The target is the archaeal DNA-directed RNA polymerase subunit Rpo11.

Target sequence: MELKILEKSDDEMKMEIAGESHTLLNMLKIILLEDERVHTASYDMKHVTISEPVLFIKTENADPIDVVKAAVAKLITECEEFVTVFNKAVE

Starting nanobody, numbered sequentially along the chain: QVQLQESGGGLVQPGGSLRLSCAASGFTFRDDIMSWVRQAPGEGREWVSDIQPGGGPAFYADSVKGRFTIARDNVKNTLYLLMDSLKSDDTAVYYCARLESDLYDGILRFSLHWGQGTQVTVSS

Predicted complex (target, then binder):
Amino acid sequence: MELKILEKSDDEMKMEIAGESHTLLNMLKIILLEDERVHTASYDMKHVTISEPVLFIKTENADPIDVVKAAVAKLITECEEFVTVFNKAVE
Amino acid sequence: QVQLQESGGGLVQPGGSLRLSCAASGFTFRDDIMSWVRQAPGEGREWVSDIQPGGGPAFYADSVKGRFTIARDNVKNTLYLLMDSLKSDDTAVYYCARLESDLYDGILRFSLHWGQGTQVTVSS
């Protein structure tokens, strides 16, 4: 799983999932909103020329990268599709 | 080479306690988020707890909050799960998991590694 960082500051970050649909990014947004360190998480699909969705987060008293790493760990752990890919890894 | 070896599982009565251990090697243990994940028979995997690098905060699933404690020993490269007040619903294989992350040219890459697991059985 890869995230492209578009913009980052001490408490804000914009990112997209390379080669992925909005489904996985929306799941990541939901997990982020459960984290007490996350002030804002929003999802932007309004660009007609952009092929990939964008996720924005703003954190409180935490580095956005650390918060995103925790959320990704939870997402990957609980995603049955991701576990299936591991078990069916190419011969 | 990353290696994760879980131990400390077993059969315990409801209300009992267990301490799981995970010996880690092949990476800089203190720099990574470490997690416990469990899988009950016929179910998907469930995130249980994680602990941030170094002395960072720990987080817990609602189903185990107040009963389980995650800890790490960055000198011995060992992850622990202290389980108290065990219930039959806690019966599962417990996995130690490491999220590898790499930042290169503005891209965060993630890869999840886990061991073979240790069986915890809570028998009523």

Every structure and every verdict on binding here comes from computation, and none from measurement.

The first mutant carries S35G in the binder's CDR1, where Ser35 has no lasting contact with the target. It is a better predicted binder than the start and becomes the running best. Gly35 makes no steady contact either, but the binder's Trp47 now rests against target Ala73 and Thr77. Removing the serine side chain may give that ring room to settle on the target helix.

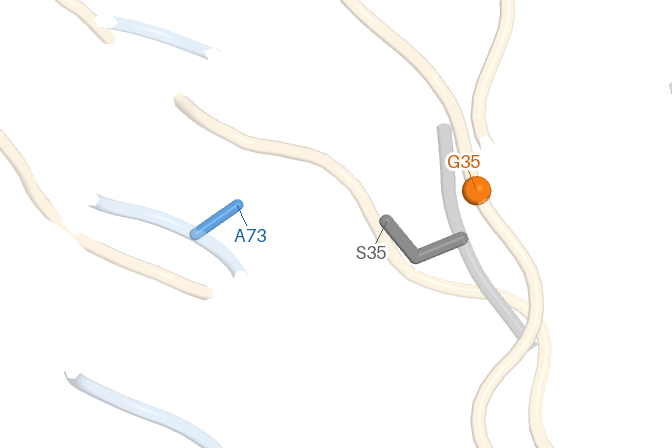
S35G is shown near target Ala73, with old side chains in gray, new ones in orange and target residues in blue. The close-ups each come from a single predicted structure, whose polar contacts are dashed; the description keeps to bonds found in a majority of the models.

The next mutant combines D50V, L108I and F110V. Asp50 in CDR2 grazes target Ala70. In CDR3, Leu108 and Phe110 form backbone hydrogen bonds with target Leu3 and Met1, respectively; Leu108 also lies against target Ile5, and Phe110 against Leu3, Lys69 and Val72. The combination is predicted to be severely damaging. No reliable pose emerges, so blame cannot be assigned, though two β-branched side chains may fit this stretch of CDR3 badly.

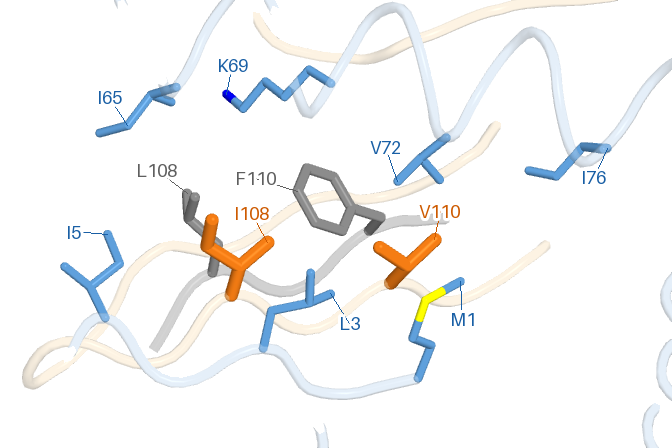
L108I and F110V are shown with target Met1, Leu3, Ile5, Lys69 and Val72.

G106W replaces a CDR3 glycine whose backbone hydrogen-bonds to that of target Ile5. The result is a poorer predicted binder. The bond survives, and the binder's Phe59 and Ser101 gain contact with target Lys74 and Lys69, so the contacts do not explain the loss. Possibly the loop accommodates a bulky indole poorly.

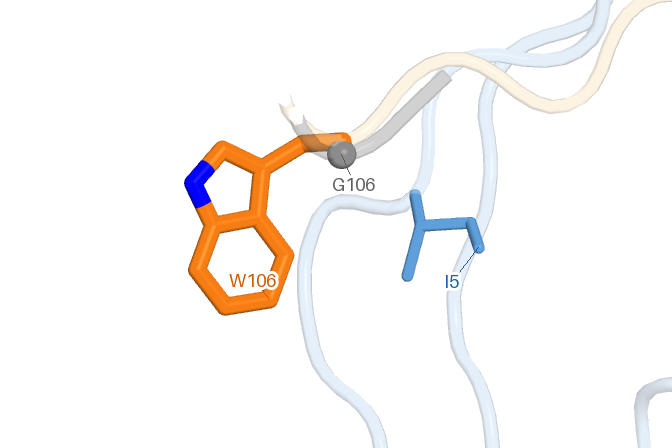
G106W is shown beside target Ile5.

F110L changes the ring that sits among target Leu3, Lys69 and Val72, at the position whose backbone pairs with target Met1. This swap is predicted to be advantageous and joins S35G in the running best. Leu110 keeps all those contacts, and the binder's Ser101 now leans on target Lys69. Leucine is still hydrophobic but smaller, and may fit more easily between the target's strand and helix.

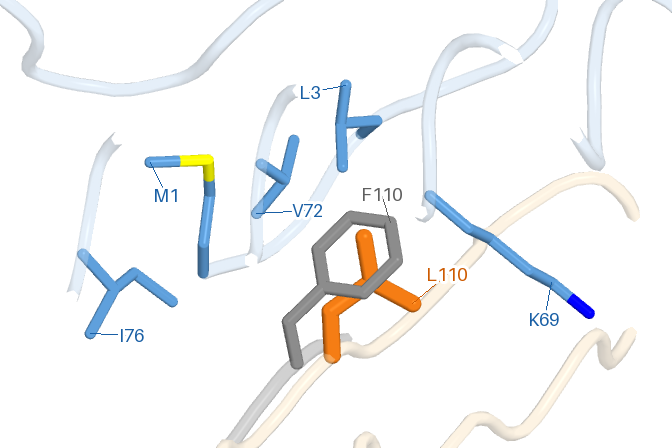
F110L is shown among target Met1, Leu3, Lys69, Val72 and Ile76.

I33L, R109S and L112M come together. Ile33 touches target Lys69 and Ala70, Arg109 forms a salt bridge with target Glu2, and Leu112 lies on target Ile76. The set is predicted to be tolerated, with no real change, and is not carried forward. Leu33 keeps only Ala70, Ser109 loses the salt bridge, and Met112 reaches target Ala73 as well as Ile76. Gains and losses may cancel, or each may matter little.

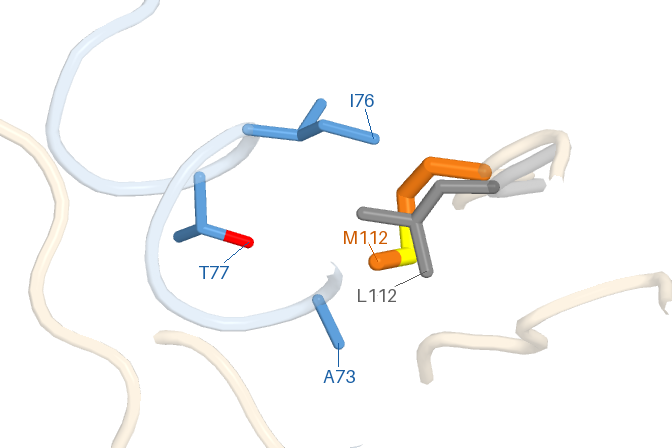
L112M is shown with target Ala73, Ile76 and Thr77.

Another mutant makes the CDR3 swaps L99F, R109L and L110S. Leu99 rests on target Lys69 and Ala73, Arg109 pairs with target Glu2, and Leu110 nestles against target Leu3, Lys69 and Val72. It is a far poorer predicted binder, and the complex cannot be modelled with confidence. A small polar serine in a hydrophobic site is a plausible cause, as is crowding by Phe99, but neither is tested alone.

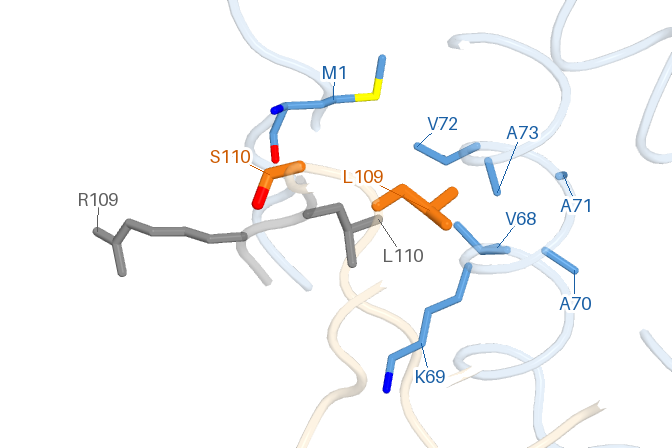
L110S and R109L, laid onto the earlier design's pose, are shown with target Met1, Lys69, Val72 and Ala73.

I33P, G54K and L103Y alter each of the binder's CDRs. Ile33 contacts target Lys69 and Ala70, Gly54 has no steady partner, and Leu103 touches target Ile5. Together the swaps are predicted to be damaging. Pro33 trades Ala70 for target Asp66, Lys54 stays unengaged, and Tyr103 keeps Ile5. New contacts appear, including a salt bridge from binder Asp50 to target Arg37, without making up the loss. Proline may distort CDR1, although its effect is not isolated.

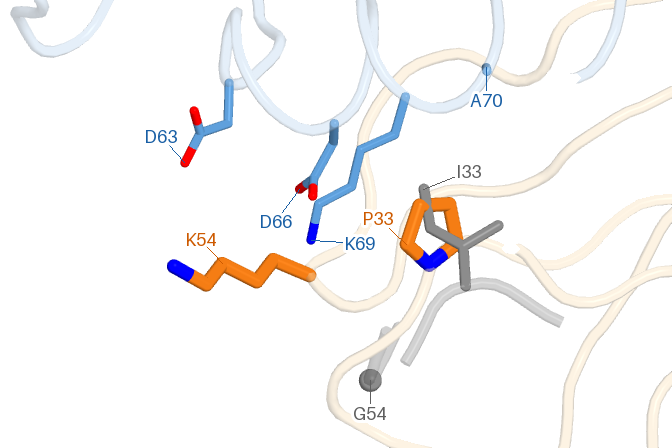
I33P and G54K are shown with target Asp63, Asp66, Lys69 and Ala70.

S111K puts a positive charge in CDR3 in place of a serine that has no regular target contact. Predicted binding is essentially unchanged, and the running best keeps serine. Lys111 finds no partner either, which probably explains the indifference.

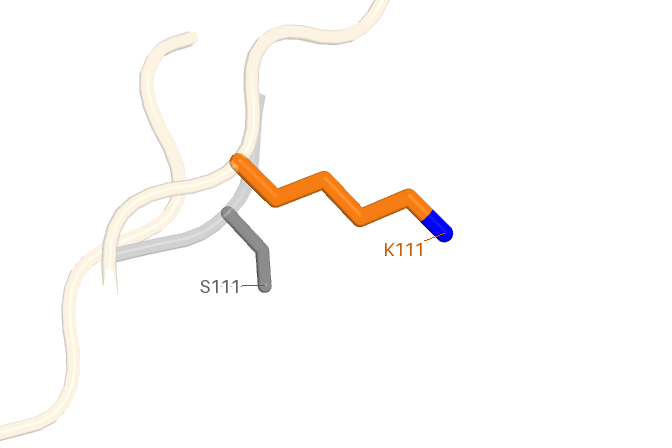
S111K is shown with no target residue close enough to draw.

G106N returns to the binder glycine that pairs with the backbone of target Ile5. The swap is predicted to be neutral and is not kept. Asn106 makes the same hydrogen bond and adds nothing, suggesting that the pairing does not need glycine's flexibility.

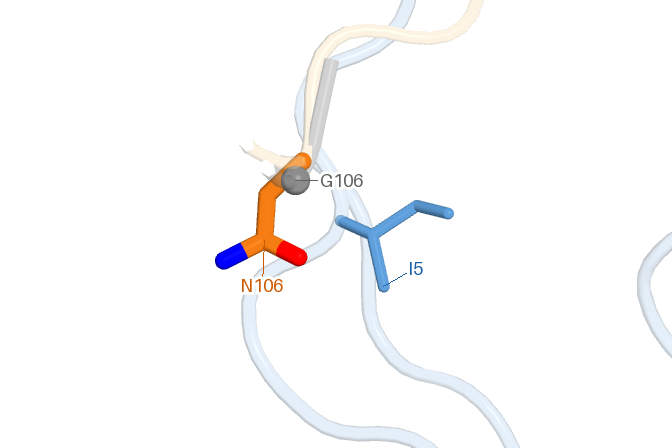
G106N is shown next to target Ile5.

The next mutant joins I33L and G106N with G35S, which restores the starting serine. Beforehand, Ile33 lies against target Lys69 and Ala70, Gly35 has no steady contact, and Gly106 bonds to the backbone of target Ile5. This is a better predicted binder, and all three swaps enter the running best alongside F110L.

Leu33 touches only Ala70, while Asn106 now rests against Ile5 in addition to bonding with it. The binder's Leu112 gains target Thr77, and its Trp47 gives up the Ala73 and Thr77 contacts that came with Gly35. No single swap can take the credit. G106N alone is neutral, I33L appears in a neutral set, and Gly35 is favored in the starting background, so the effects probably depend on one another or on their surroundings.

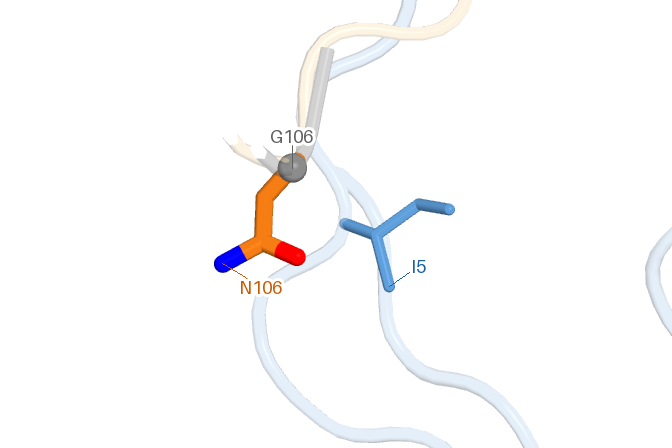
G106N, one swap of this mutant, is shown with target Ile5.

L33V shortens the CDR1 side chain that meets target Ala70. The predicted damage is large. Val33 has no lasting target contact, and the binder's Leu112 slips away from target Thr77. Alanine projects very little from the helix, so valine is probably too short to reach it.

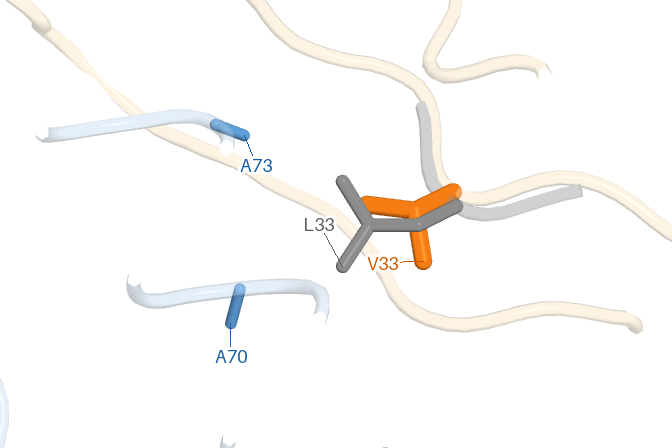
L33V is shown with target Ala70 and Ala73.

L99V makes the same substitution in CDR3, where Leu99 covers target Lys69 and Ala73. This mutant is a much poorer predicted binder. Val99 still touches both, the binder's Leu112 shifts from target Thr77 to Ala73, and its Asp50 gains a salt bridge with target Arg37. These changes do not readily explain so large a loss; the shorter, β-branched side chain may fill the space less snugly.

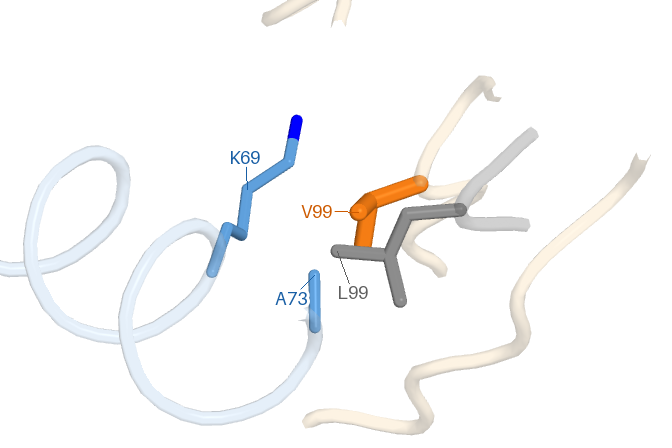
L99V is shown against target Lys69 and Ala73.

L108T places a threonine where the binder's Leu108 pairs with the backbone of target Leu3. It is predicted to be strongly damaging. Thr108 keeps that bond, but binder Asn106 loses its backbone bond to target Ile5, and binder Ser101 loses both its hydrogen bond and its packing with target Lys69. Leucine may therefore support the shape of CDR3 in a way that a small, polar side chain cannot.

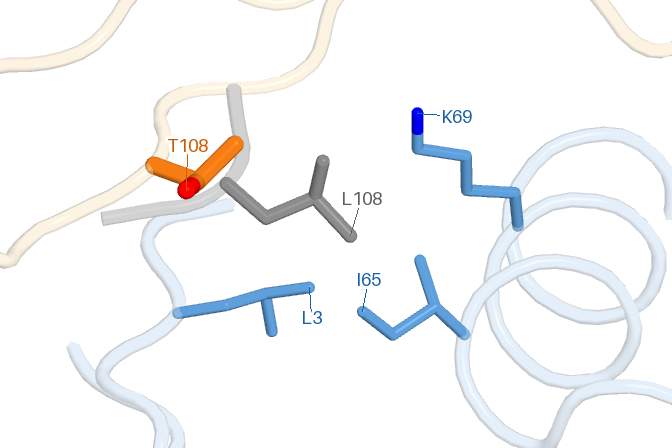
L108T is shown with target Leu3, Ile65 and Lys69.

L108F puts an aromatic ring at the same binder position, opposite target Leu3. A poorer predicted binder results, though the loss is smaller than with threonine. Phe108 keeps the backbone bond and adds contacts with target Leu3, Ile65 and Lys69, while the binder's Ser101 and Leu110 stop packing against Lys69. The ring seems to win its contacts at its neighbors' expense.

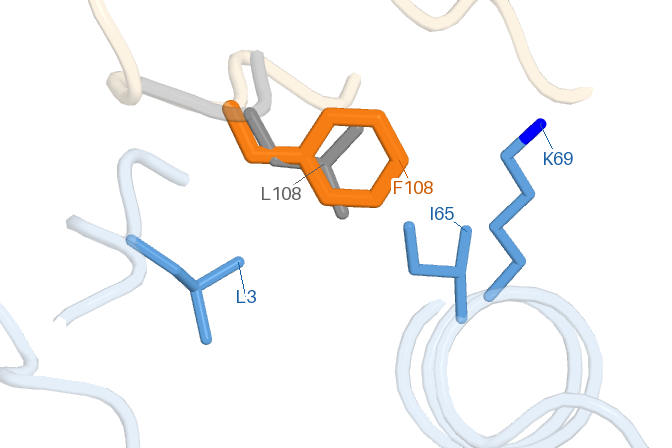
L108F is shown with target Leu3, Ile65 and Lys69.

D50E, F59I and I107F are combined next. Asp50 only brushes target Ala70 and Lys74, Phe59 lies against target Arg37, and Ile107 rests on target Glu2 and Lys4. The mutant is predicted to be a poorer binder. Glu50 now meets Ala70 and Phe107 keeps both partners, but Ile59 hardly reaches Arg37. Elsewhere, binder Trp47 regains target Thr77, and binder Asn106 adds a hydrogen bond to the backbone of target Ile5. Losing an aromatic face against arginine may outweigh these gains, though the swaps are not separated.

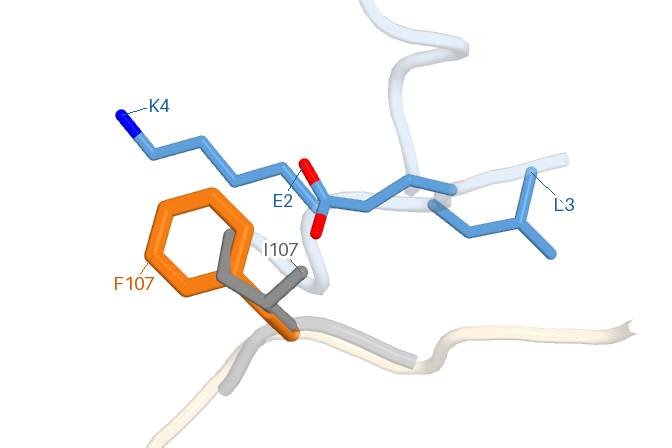
I107F is shown with target Glu2, Leu3 and Lys4.

S101R replaces the CDR3 serine that touches and hydrogen-bonds to target Lys69. The swap is predicted to be highly damaging, leaving no trustworthy model of the complex. Arginine probably both crowds the site and sets a positive charge against the lysine's own.

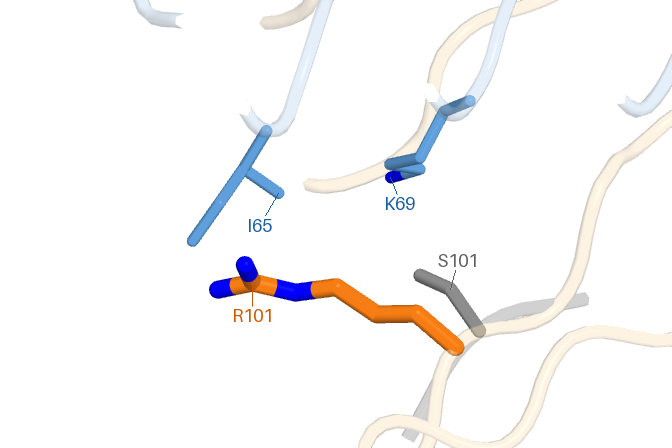
S101R is shown near target Ile65 and Lys69.

N106W exchanges the binder asparagine that rests on target Ile5 and pairs with its backbone. It is predicted to be damaging, so the running best stands. Trp106 preserves both interactions, leaving the contacts without an explanation. As with G106W, bulk in this part of the loop is a possible cause.

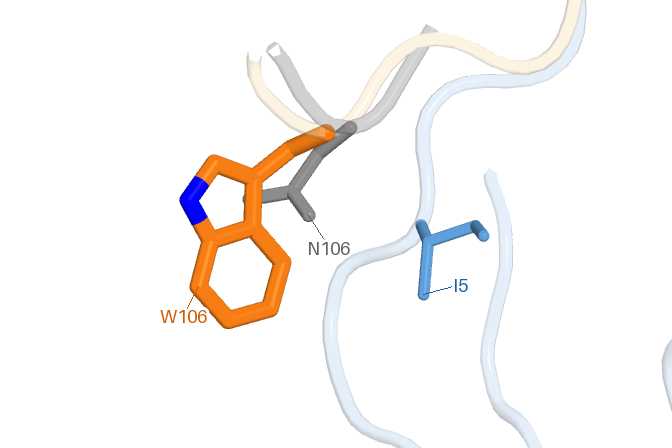
N106W is shown beside target Ile5.

The overall best is the mutant made by I33L, G35S and G106N. With position 35 back at serine, it differs from the start by I33L, G106N and F110L. It is a far better predicted binder than the start, and its interface is modelled with confidence.

Final sequence: QVQLQESGGGLVQPGGSLRLSCAASGFTFRDDLMSWVRQAPGEGREWVSDIQPGGGPAFYADSVKGRFTIARDNVKNTLYLLMDSLKSDDTAVYYCARLESDLYDNILRLSLHWGQGTQVTVSS

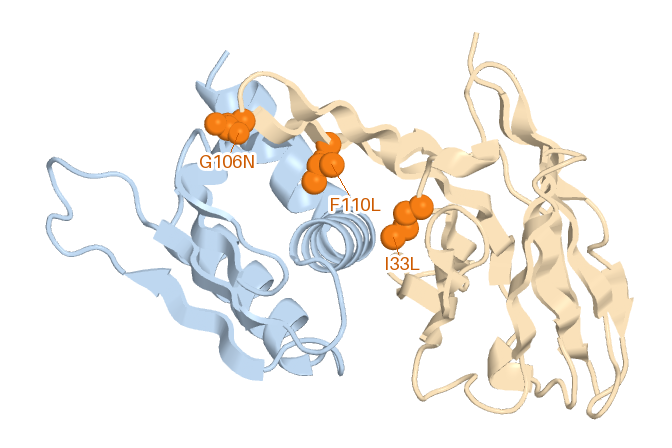
The whole final complex is shown with the target in pale blue, the binder in pale orange and the side chains that differ from the start as orange spheres.

The predictions favor a binder whose CDR3 runs along the target's N-terminal strand, with the backbones of binder positions 106, 108 and 110 bonded to target Ile5, Leu3 and Met1. Leucine is the best side chain tried at both 108 and 110, ahead of phenylalanine in each case, and 106 accepts asparagine or glycine. Against the target helix, they favor leucine at binder 33 to reach Ala70, leucine at 99 over Lys69 and Ala73, and a small hydrogen-bonding serine at 101 beside Lys69.

Around this core, the model places binder Leu112 on target Ile76 and Thr77, and binder Phe59 on target Arg37. The framework's Val37, Arg45, Trp47 and Trp114 cover the target helix from Lys74 to Glu80, though none is varied. Binder position 111 accepts lysine, and the salt bridge from binder Arg109 to target Glu2 appears dispensable in at least one combination.

The predictions argue against valine at binder 33 or 99, threonine or phenylalanine at 108, arginine at 101 and tryptophan at 106. Overall they favor side chains sized to their sites, since several mutants gain contacts and are still poorer predicted binders.